Editing a minibinder against a pyridoxamine 5'-phosphate oxidase domain protein

A proline, set beside a histidine in a loop between two helices, marked the binding site on the target, a pyridoxamine 5'-phosphate oxidase N-terminal domain-containing protein. All structures and binding outcomes described here were computed, and none was measured.

Target sequence: MTGNDERREALLRLLTEVDGGVLVTLKKDGRPQLSNVNHAYDPDQRLIRVSITDDRAKTRNLRRDPRAAYHVTSADRWSWTVAEGTAELTPVATDPHDDTVRELVDLYRAVRGEHPDWDDFRAAMVRDRRLVLRLPVEHVYGQPAAGPRPAPAKPSGEREGDA

Starting 74-residue minibinder: GMTEREALEAALRVIQNPMYNLLPKIFVPGEEDRELVDELDRRFPQFSDIYEALRRGGDADEIFILIKERLREL

Modelled complex:
Amino acid sequence: MTGNDERREALLRLLTEVDGGVLVTLKKDGRPQLSNVNHAYDPDQRLIRVSITDDRAKTRNLRRDPRAAYHVTSADRWSWTVAEGTAELTPVATDPHDDTVRELVDLYRAVRGEHPDWDDFRAAMVRDRRLVLRLPVEHVYGQPAAGPRPAPAKPSGEREGDA
Amino acid sequence: GMTEREALEAALRVIQNPMYNLLPKIFVPGEEDRELVDELDRRFPQFSDIYEALRRGGDADEIFILIKERLREL
Repeated sequence: MTGNDERREALLRLLTEVDGGVLVTLKKDGRPQLSNVNHAYDPDQRLIRVSITDDRAKTRNLRRDPRAAYHVTSADRWSWTVAEGTAELTPVATDPHDDTVRELVDLYRAVRGEHPDWDDFRAAMVRDRRLVLRLPVEHVYGQPAAGPRPAPAKPSGEREGDA
Repeated sequence: GMTEREALEAALRVIQNPMYNLLPKIFVPGEEDRELVDELDRRFPQFSDIYEALRRGGDADEIFILIKERLREL
């Protein structure tokens, strides 16, 4: 267990602590394209999942060049993480019970909980031509949070920079 | 023109992001949302409870259920 491993784990933890960030894909001319998305992070697989639609620029970009980055920031902006990887895309949803829609249901449940009408949700995934972006985390960098922070018992004070 | 079913389905699209995307389940109406709701209200004033809910915003699941209940009654 090294300090570099601890730093990497702290960076990865932010992916679990927030559910939204900026996806960066590459346009045909190599210029980055940035967009706000929401995600789930599976720490066991080190896998970021995002719901996207077939007709968006980010989707076309990833089909041409699967290199992607994902930037998340803590609510107070003092820590941030960039995850880099090679994106994998599922097929577009074409049937309310296909494997893509099953993964979209699992993704929604992980991020938002139960949908009030799963049949309606499944139909919408097909109607909107949704698919899952899978981004395995191959490399991370950023600014991790400081070590364990005092609980929000409004700063304990005795350890807050008073040295 | 537009039927009552189509009007309710258009109302449902106003909240589509929290219902079908991974956004938080709190609906916050934007300017385009208000314009659409005003047009629906002019054409189909009988769904006033839905338009008030859409204008106020809030829990997207509650708004969704309200619209779906009206759709079931058609």

Every edit was made on the binder; Asn38, Ser51 and all residues numbered above 100 belong to the target. Initially, binder Tyr20 in the first helix and Leu22 in the following loop lay against the target's helices, while the binder's fourth helix covered the Pro116 loop. This design served as the first running best.

For Pro18→Asp + Met19→Ala + Phe64→Trp, the model predicted impaired binding. Pro18 had made a backbone hydrogen bond to target Tyr108, and Met19 and Phe64 had rested against His115 and Pro116. The variant could not be placed reliably, so a poorer fit around that loop was only an inference.

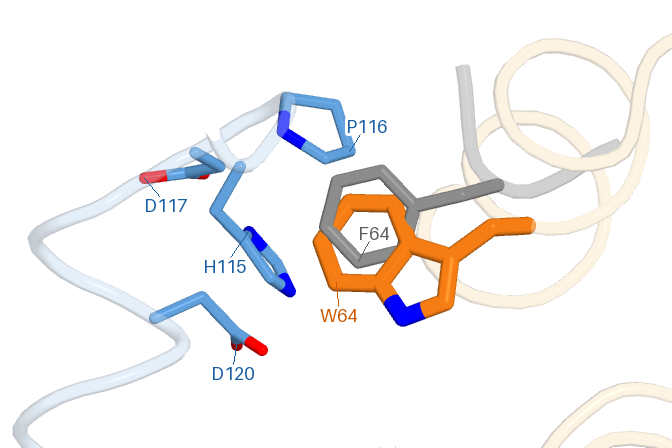
Phe64→Trp beside target His115, Pro116, Asp117 and Asp120, with the old side chain gray, the new one orange and target residues blue. These views use one predicted model apiece and draw its polar contacts as dashes; the text counts only contacts that most of the models share.

Against the running best, Phe64→Ile + Arg72→Glu was computed to be far worse. No dependable complex emerged. Isoleucine may have covered the target loop less well than a flat ring, and glutamate may have repelled Asp117, which Arg72 had grazed.

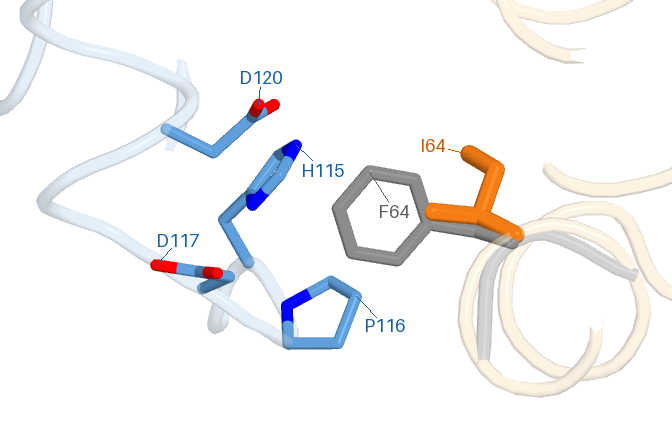
Phe64→Ile, laid onto the earlier design's pose, with target His115, Pro116, Asp117 and Asp120.

Following Pro18→Trp + Leu23→Gly + Ile65→Arg, the binder was predicted to bind far more strongly, and it became the running best. Trp18 had no stable partner, Gly23 kept the backbone hydrogen bond to target Arg112, and Arg65 stayed against Pro116. Elsewhere some contacts lapsed, but binder Gln16 gained hydrogen bonds to Asp120 and Arg127, and the Tyr20 backbone bonded to Arg130. This suggested a reseating of the binder, attributable to no single edit.

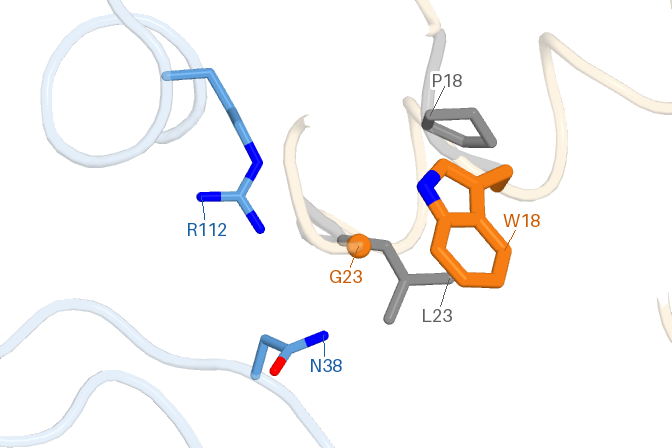
Leu23→Gly and Pro18→Trp with target Asn38 and Arg112.

The Gly1→Met + Asp41→Glu variant roughly matched the running best in predicted affinity and was not kept. Neither position engaged the target consistently before or after.

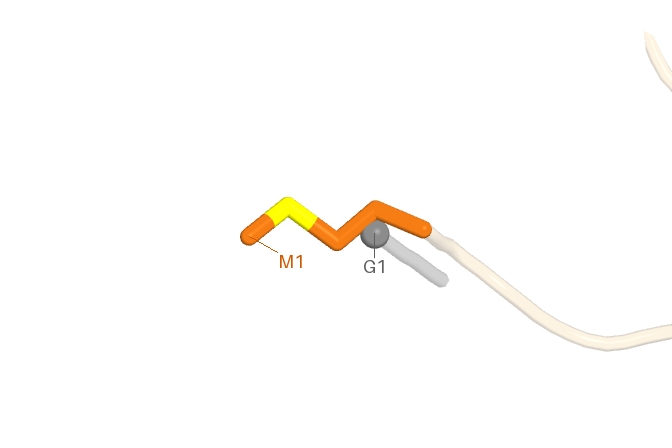
Gly1→Met, with no target residue near enough to draw.

In the modelled complex, Tyr20→Ile + Phe64→Ile was expected to bind far less favorably. Tyr20 had nestled among target Tyr108, His115, Phe121, Ala124 and Met125, hydrogen bonding to His115 and Asp120. The new placement was uncertain, but isoleucine offered neither ring nor hydroxyl, and the ring at 64 was lost too.

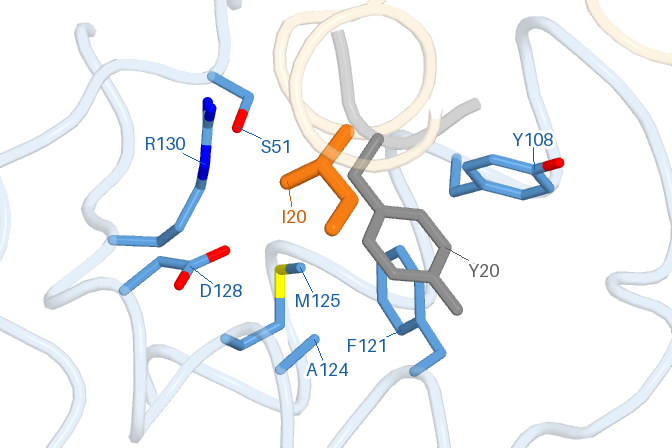
Tyr20→Ile among target Tyr108, Phe121, Ala124 and Met125.

The model predicted greatly impaired binding for Arg13→Met + Tyr20→Arg. Met13 gave up contact with the like-charged target Arg127. Arg20 formed a salt bridge with Asp128, but left the aromatic residues and approached Arg127 and Arg130, probably a poor exchange for a well-seated ring.

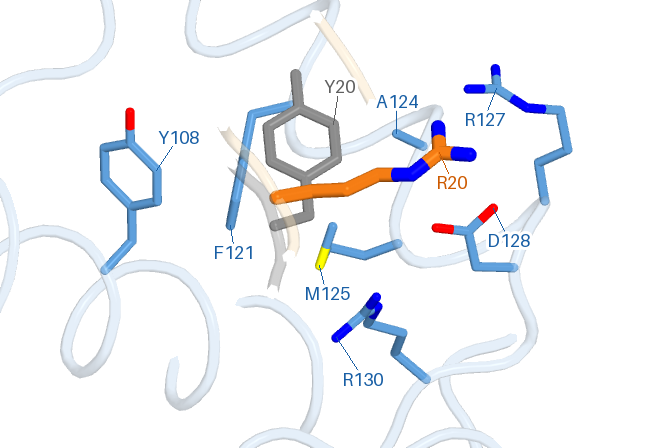
Tyr20→Arg with target Met125, Arg127, Asp128 and Arg130.

Compared with the running best, Asp61→Phe + Lys68→Arg was predicted to be far worse. Phe61 added contact with target Tyr108, and Arg68 bridged to Asp117 as well as Asp120. However, binder Asn21 lost its backbone bond to Asn38 and Leu22 left Leu107, so the local gains may have displaced another part of the interface.

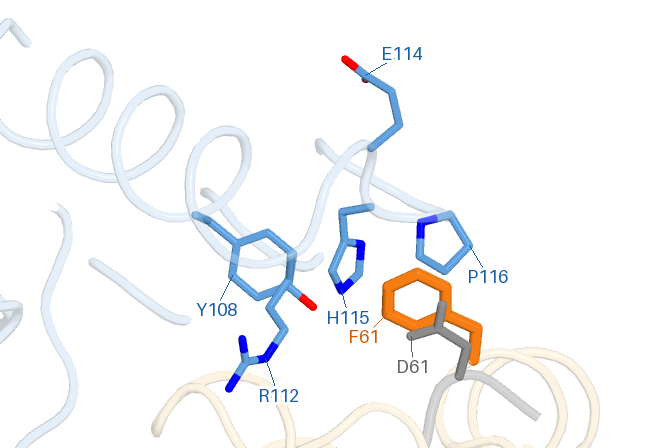
Asp61→Phe with target Tyr108, Arg112 and Pro116.

After Arg13→Asn + Tyr20→Phe + Asp61→Asn, binding was expected to be weaker. Asn13 only brushed target Arg127, and Asn61 remained on Pro116. Phe20 retained Phe121, Ala124 and Met125 but lost contact with Tyr108 and the hydrogen bonds to His115 and Asp120, consistent with a role for the tyrosine hydroxyl.

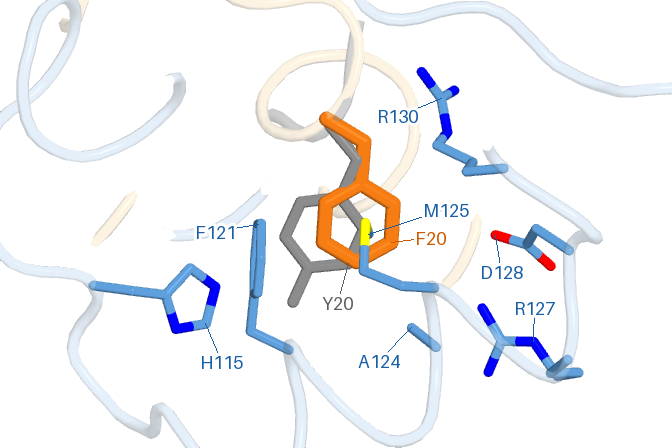
Tyr20→Phe with target His115, Phe121, Ala124 and Met125.

With Leu22→Ala + Arg65→Tyr + Lys68→Arg, computed affinity fell sharply. Leu22 had occupied a hydrophobic patch formed by target Leu107, Tyr108 and Val111. Alanine was plausibly too short to cover it, although no trustworthy structure was available to separate the edits.

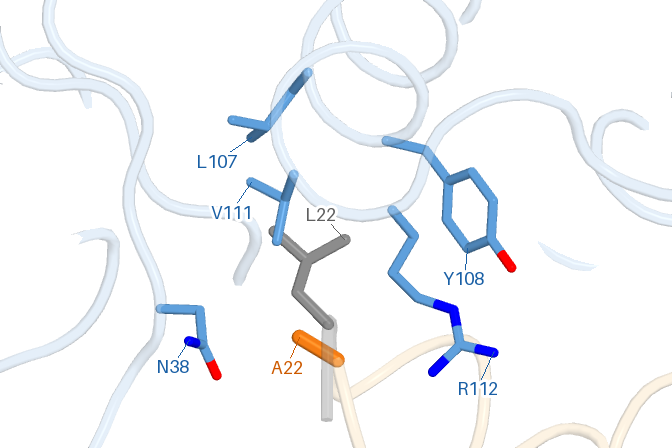
Leu22→Ala with target Leu107, Tyr108 and Val111.

In complex with the target, Glu6→Asp + Phe64→Tyr was predicted to bind more favorably, and both edits were carried forward. Position 6 made no lasting target contact in either form. Tyr64 kept a ring against His115 and Pro116 and added a hydrogen bond to Asp120, while binder Leu22 reached Ser51. A hydroxyl beside this acidic edge may have helped, although neither edit was tested alone.

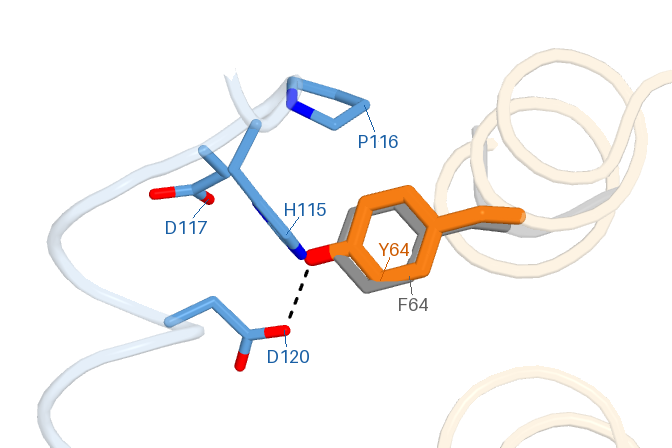
Phe64→Tyr with target His115, Pro116 and Asp120.

For Asn21→Leu + Lys68→Leu, the prediction was severely impaired binding. Leu21 kept the backbone bond to target Asn38 but lost the side-chain bond to Arg130, and Leu68 traded the Asp120 salt bridge for contact with Asp117. Binder Tyr20 also lost its backbone bonds. A new salt bridge from Arg72 to Asp117 apparently could not compensate.

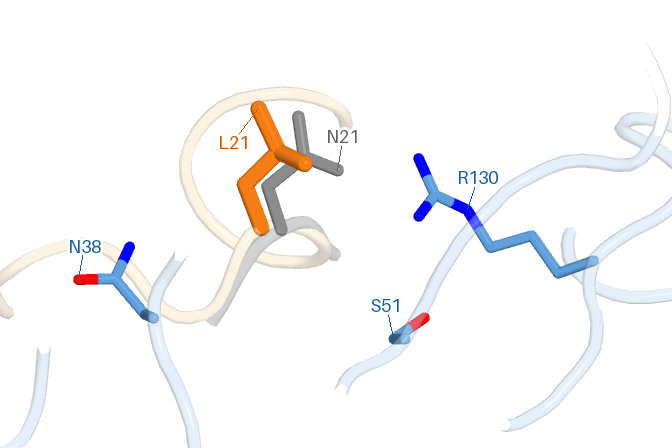
Asn21→Leu with target Asn38, Ser51 and Arg130.

Relative to the running best, Leu22→Val + Arg65→Phe was computed to be much worse. Phe65 still lay on target Pro116, whereas Val22 gained Arg112 but no longer reached Ser51 or Tyr108. Binder Tyr20 also parted from Tyr108, suggesting that the shorter side chain loosened its surroundings.

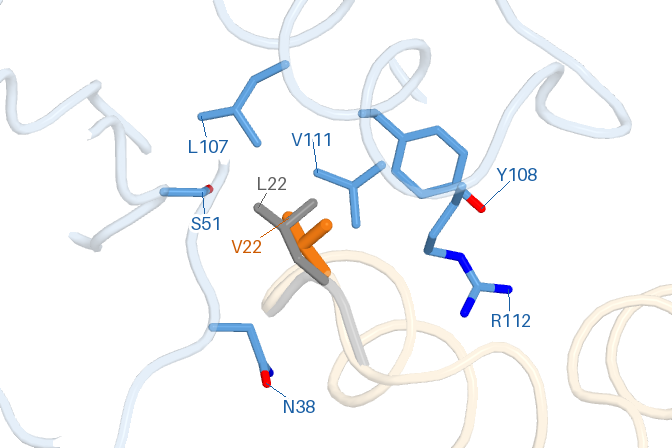
Leu22→Val with target Ser51, Leu107, Tyr108, Val111 and Arg112.

Following Met19→Leu + Asp61→Asn, the binder was predicted to bind more weakly. Met19 had leaned on target Arg112, which Leu19 merely skimmed. Neutral Asn61 stayed against Pro116 but lost the salt bridge that Asp61 by then made with Arg112. Either loss could have contributed.

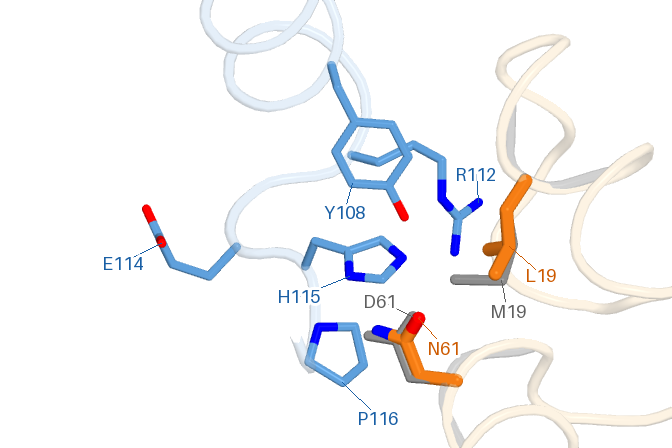
Asp61→Asn and Met19→Leu with target Tyr108, Arg112, His115 and Pro116.

The Tyr20→Trp + Leu22→Ser + Gly23→Thr variant had far lower predicted affinity, and its position on the target was unresolved. Tryptophan may have crowded the tyrosine's pocket, serine put a small polar group at the hydrophobic patch, and threonine may have constrained the backbone that had bonded to target Arg112.

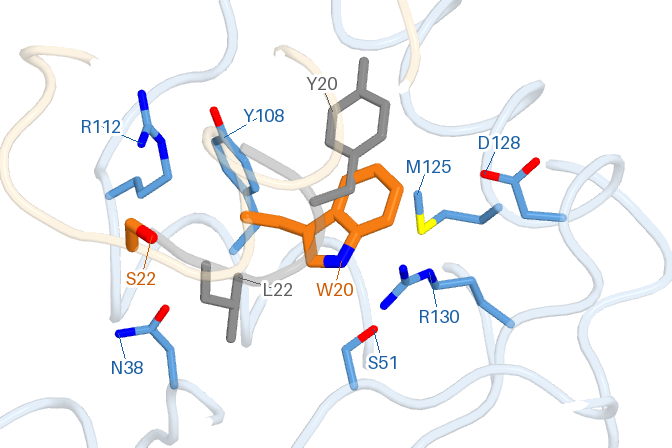
Tyr20→Trp and Leu22→Ser with target Ser51, Tyr108, Met125 and Arg130.

In the computed complex, Gln16→Glu + Arg65→Lys was predicted to bind more favorably, and it became the running best. Glu16 replaced hydrogen bonds to target Asp120 and Arg127 with a salt bridge to Arg127, while Lys65 preserved the Pro116 contact. The new charge pair plausibly outweighed repulsion from nearby Asp128.

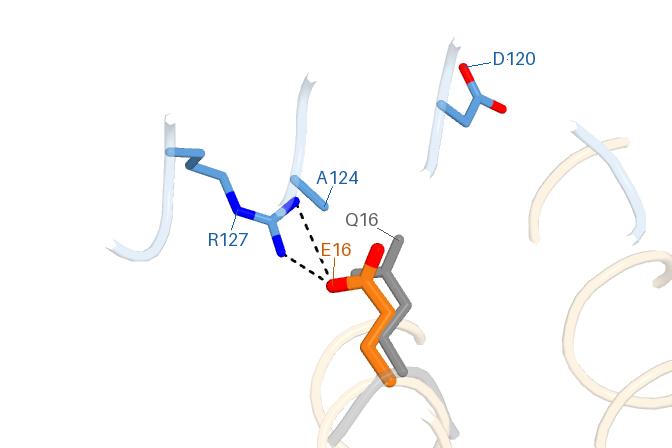
Gln16→Glu with target Asp120, Ala124 and Arg127.

The model predicted strongly impaired binding for Tyr20→Gln + Asn21→Thr. Gln20 hydrogen bonded to target Asp128 but kept only Met125 of the tyrosine's neighbors. Thr21 held Asn38 through its backbone yet lost Arg130. Polarity alone seemed insufficient at these positions.

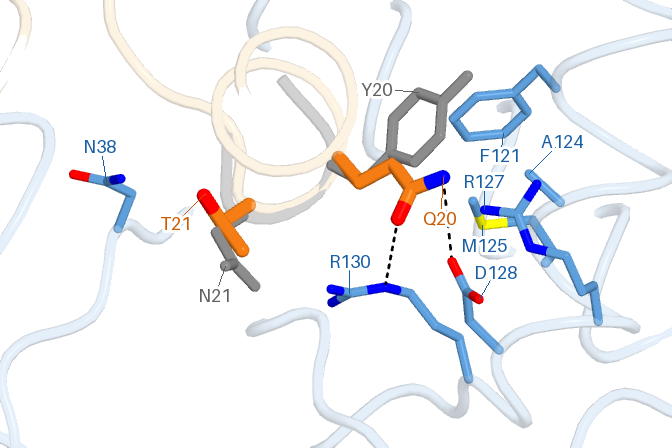
Tyr20→Gln and Asn21→Thr with target Asn38, Met125, Asp128 and Arg130.

Set against the running best, Asn21→Leu + Leu22→Val was predicted to be far worse. Leu21 made only glancing contact with target Asn38 and Arg130, Val22 withdrew from Leu107 and Tyr108, and binder Tyr20 lost its backbone bond to Ser51. These neighboring residues appeared to help position one another.

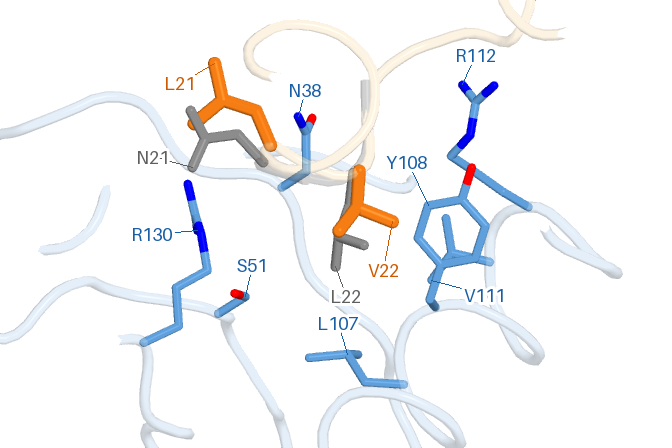
Leu22→Val and Asn21→Leu with target Asn38, Leu107, Tyr108, Val111 and Arg130.

The best design overall carried Glu6→Asp + Gln16→Glu + Pro18→Trp + Leu23→Gly + Phe64→Tyr + Ile65→Lys. It was predicted to bind far better than the start, with a confidently modelled interface.

Final sequence: GMTERDALEAALRVIENWMYNLGPKIFVPGEEDRELVDELDRRFPQFSDIYEALRRGGDADEIYKLIKERLREL

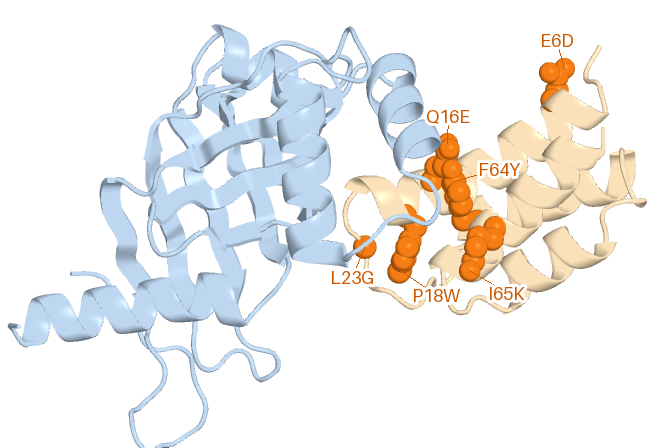
The final complex, with the target pale blue, the binder pale orange and side chains differing from the start as orange spheres.

The predictions favored a binder centered on Tyr20, Asn21 and Leu22: a hydroxyl-bearing ring among target Tyr108, His115, Phe121 and Met125, an amide for Arg130, and an aliphatic side chain long enough to span Leu107, Tyr108 and Val111. Target Arg112 was best met by Met19, the Gly23 backbone and acidic Asp61, and the Pro116 loop by Tyr64 and Lys65. Glu16 opposite Arg127 and Lys68 opposite Asp120 supplied complementary charges. Because the edits came in groups, each preference remained an inference. On that footing, the predictions argued against replacing Tyr20 or Asn21, shortening Leu22, putting isoleucine or tryptophan at 64, or removing the charge at 61 or 68.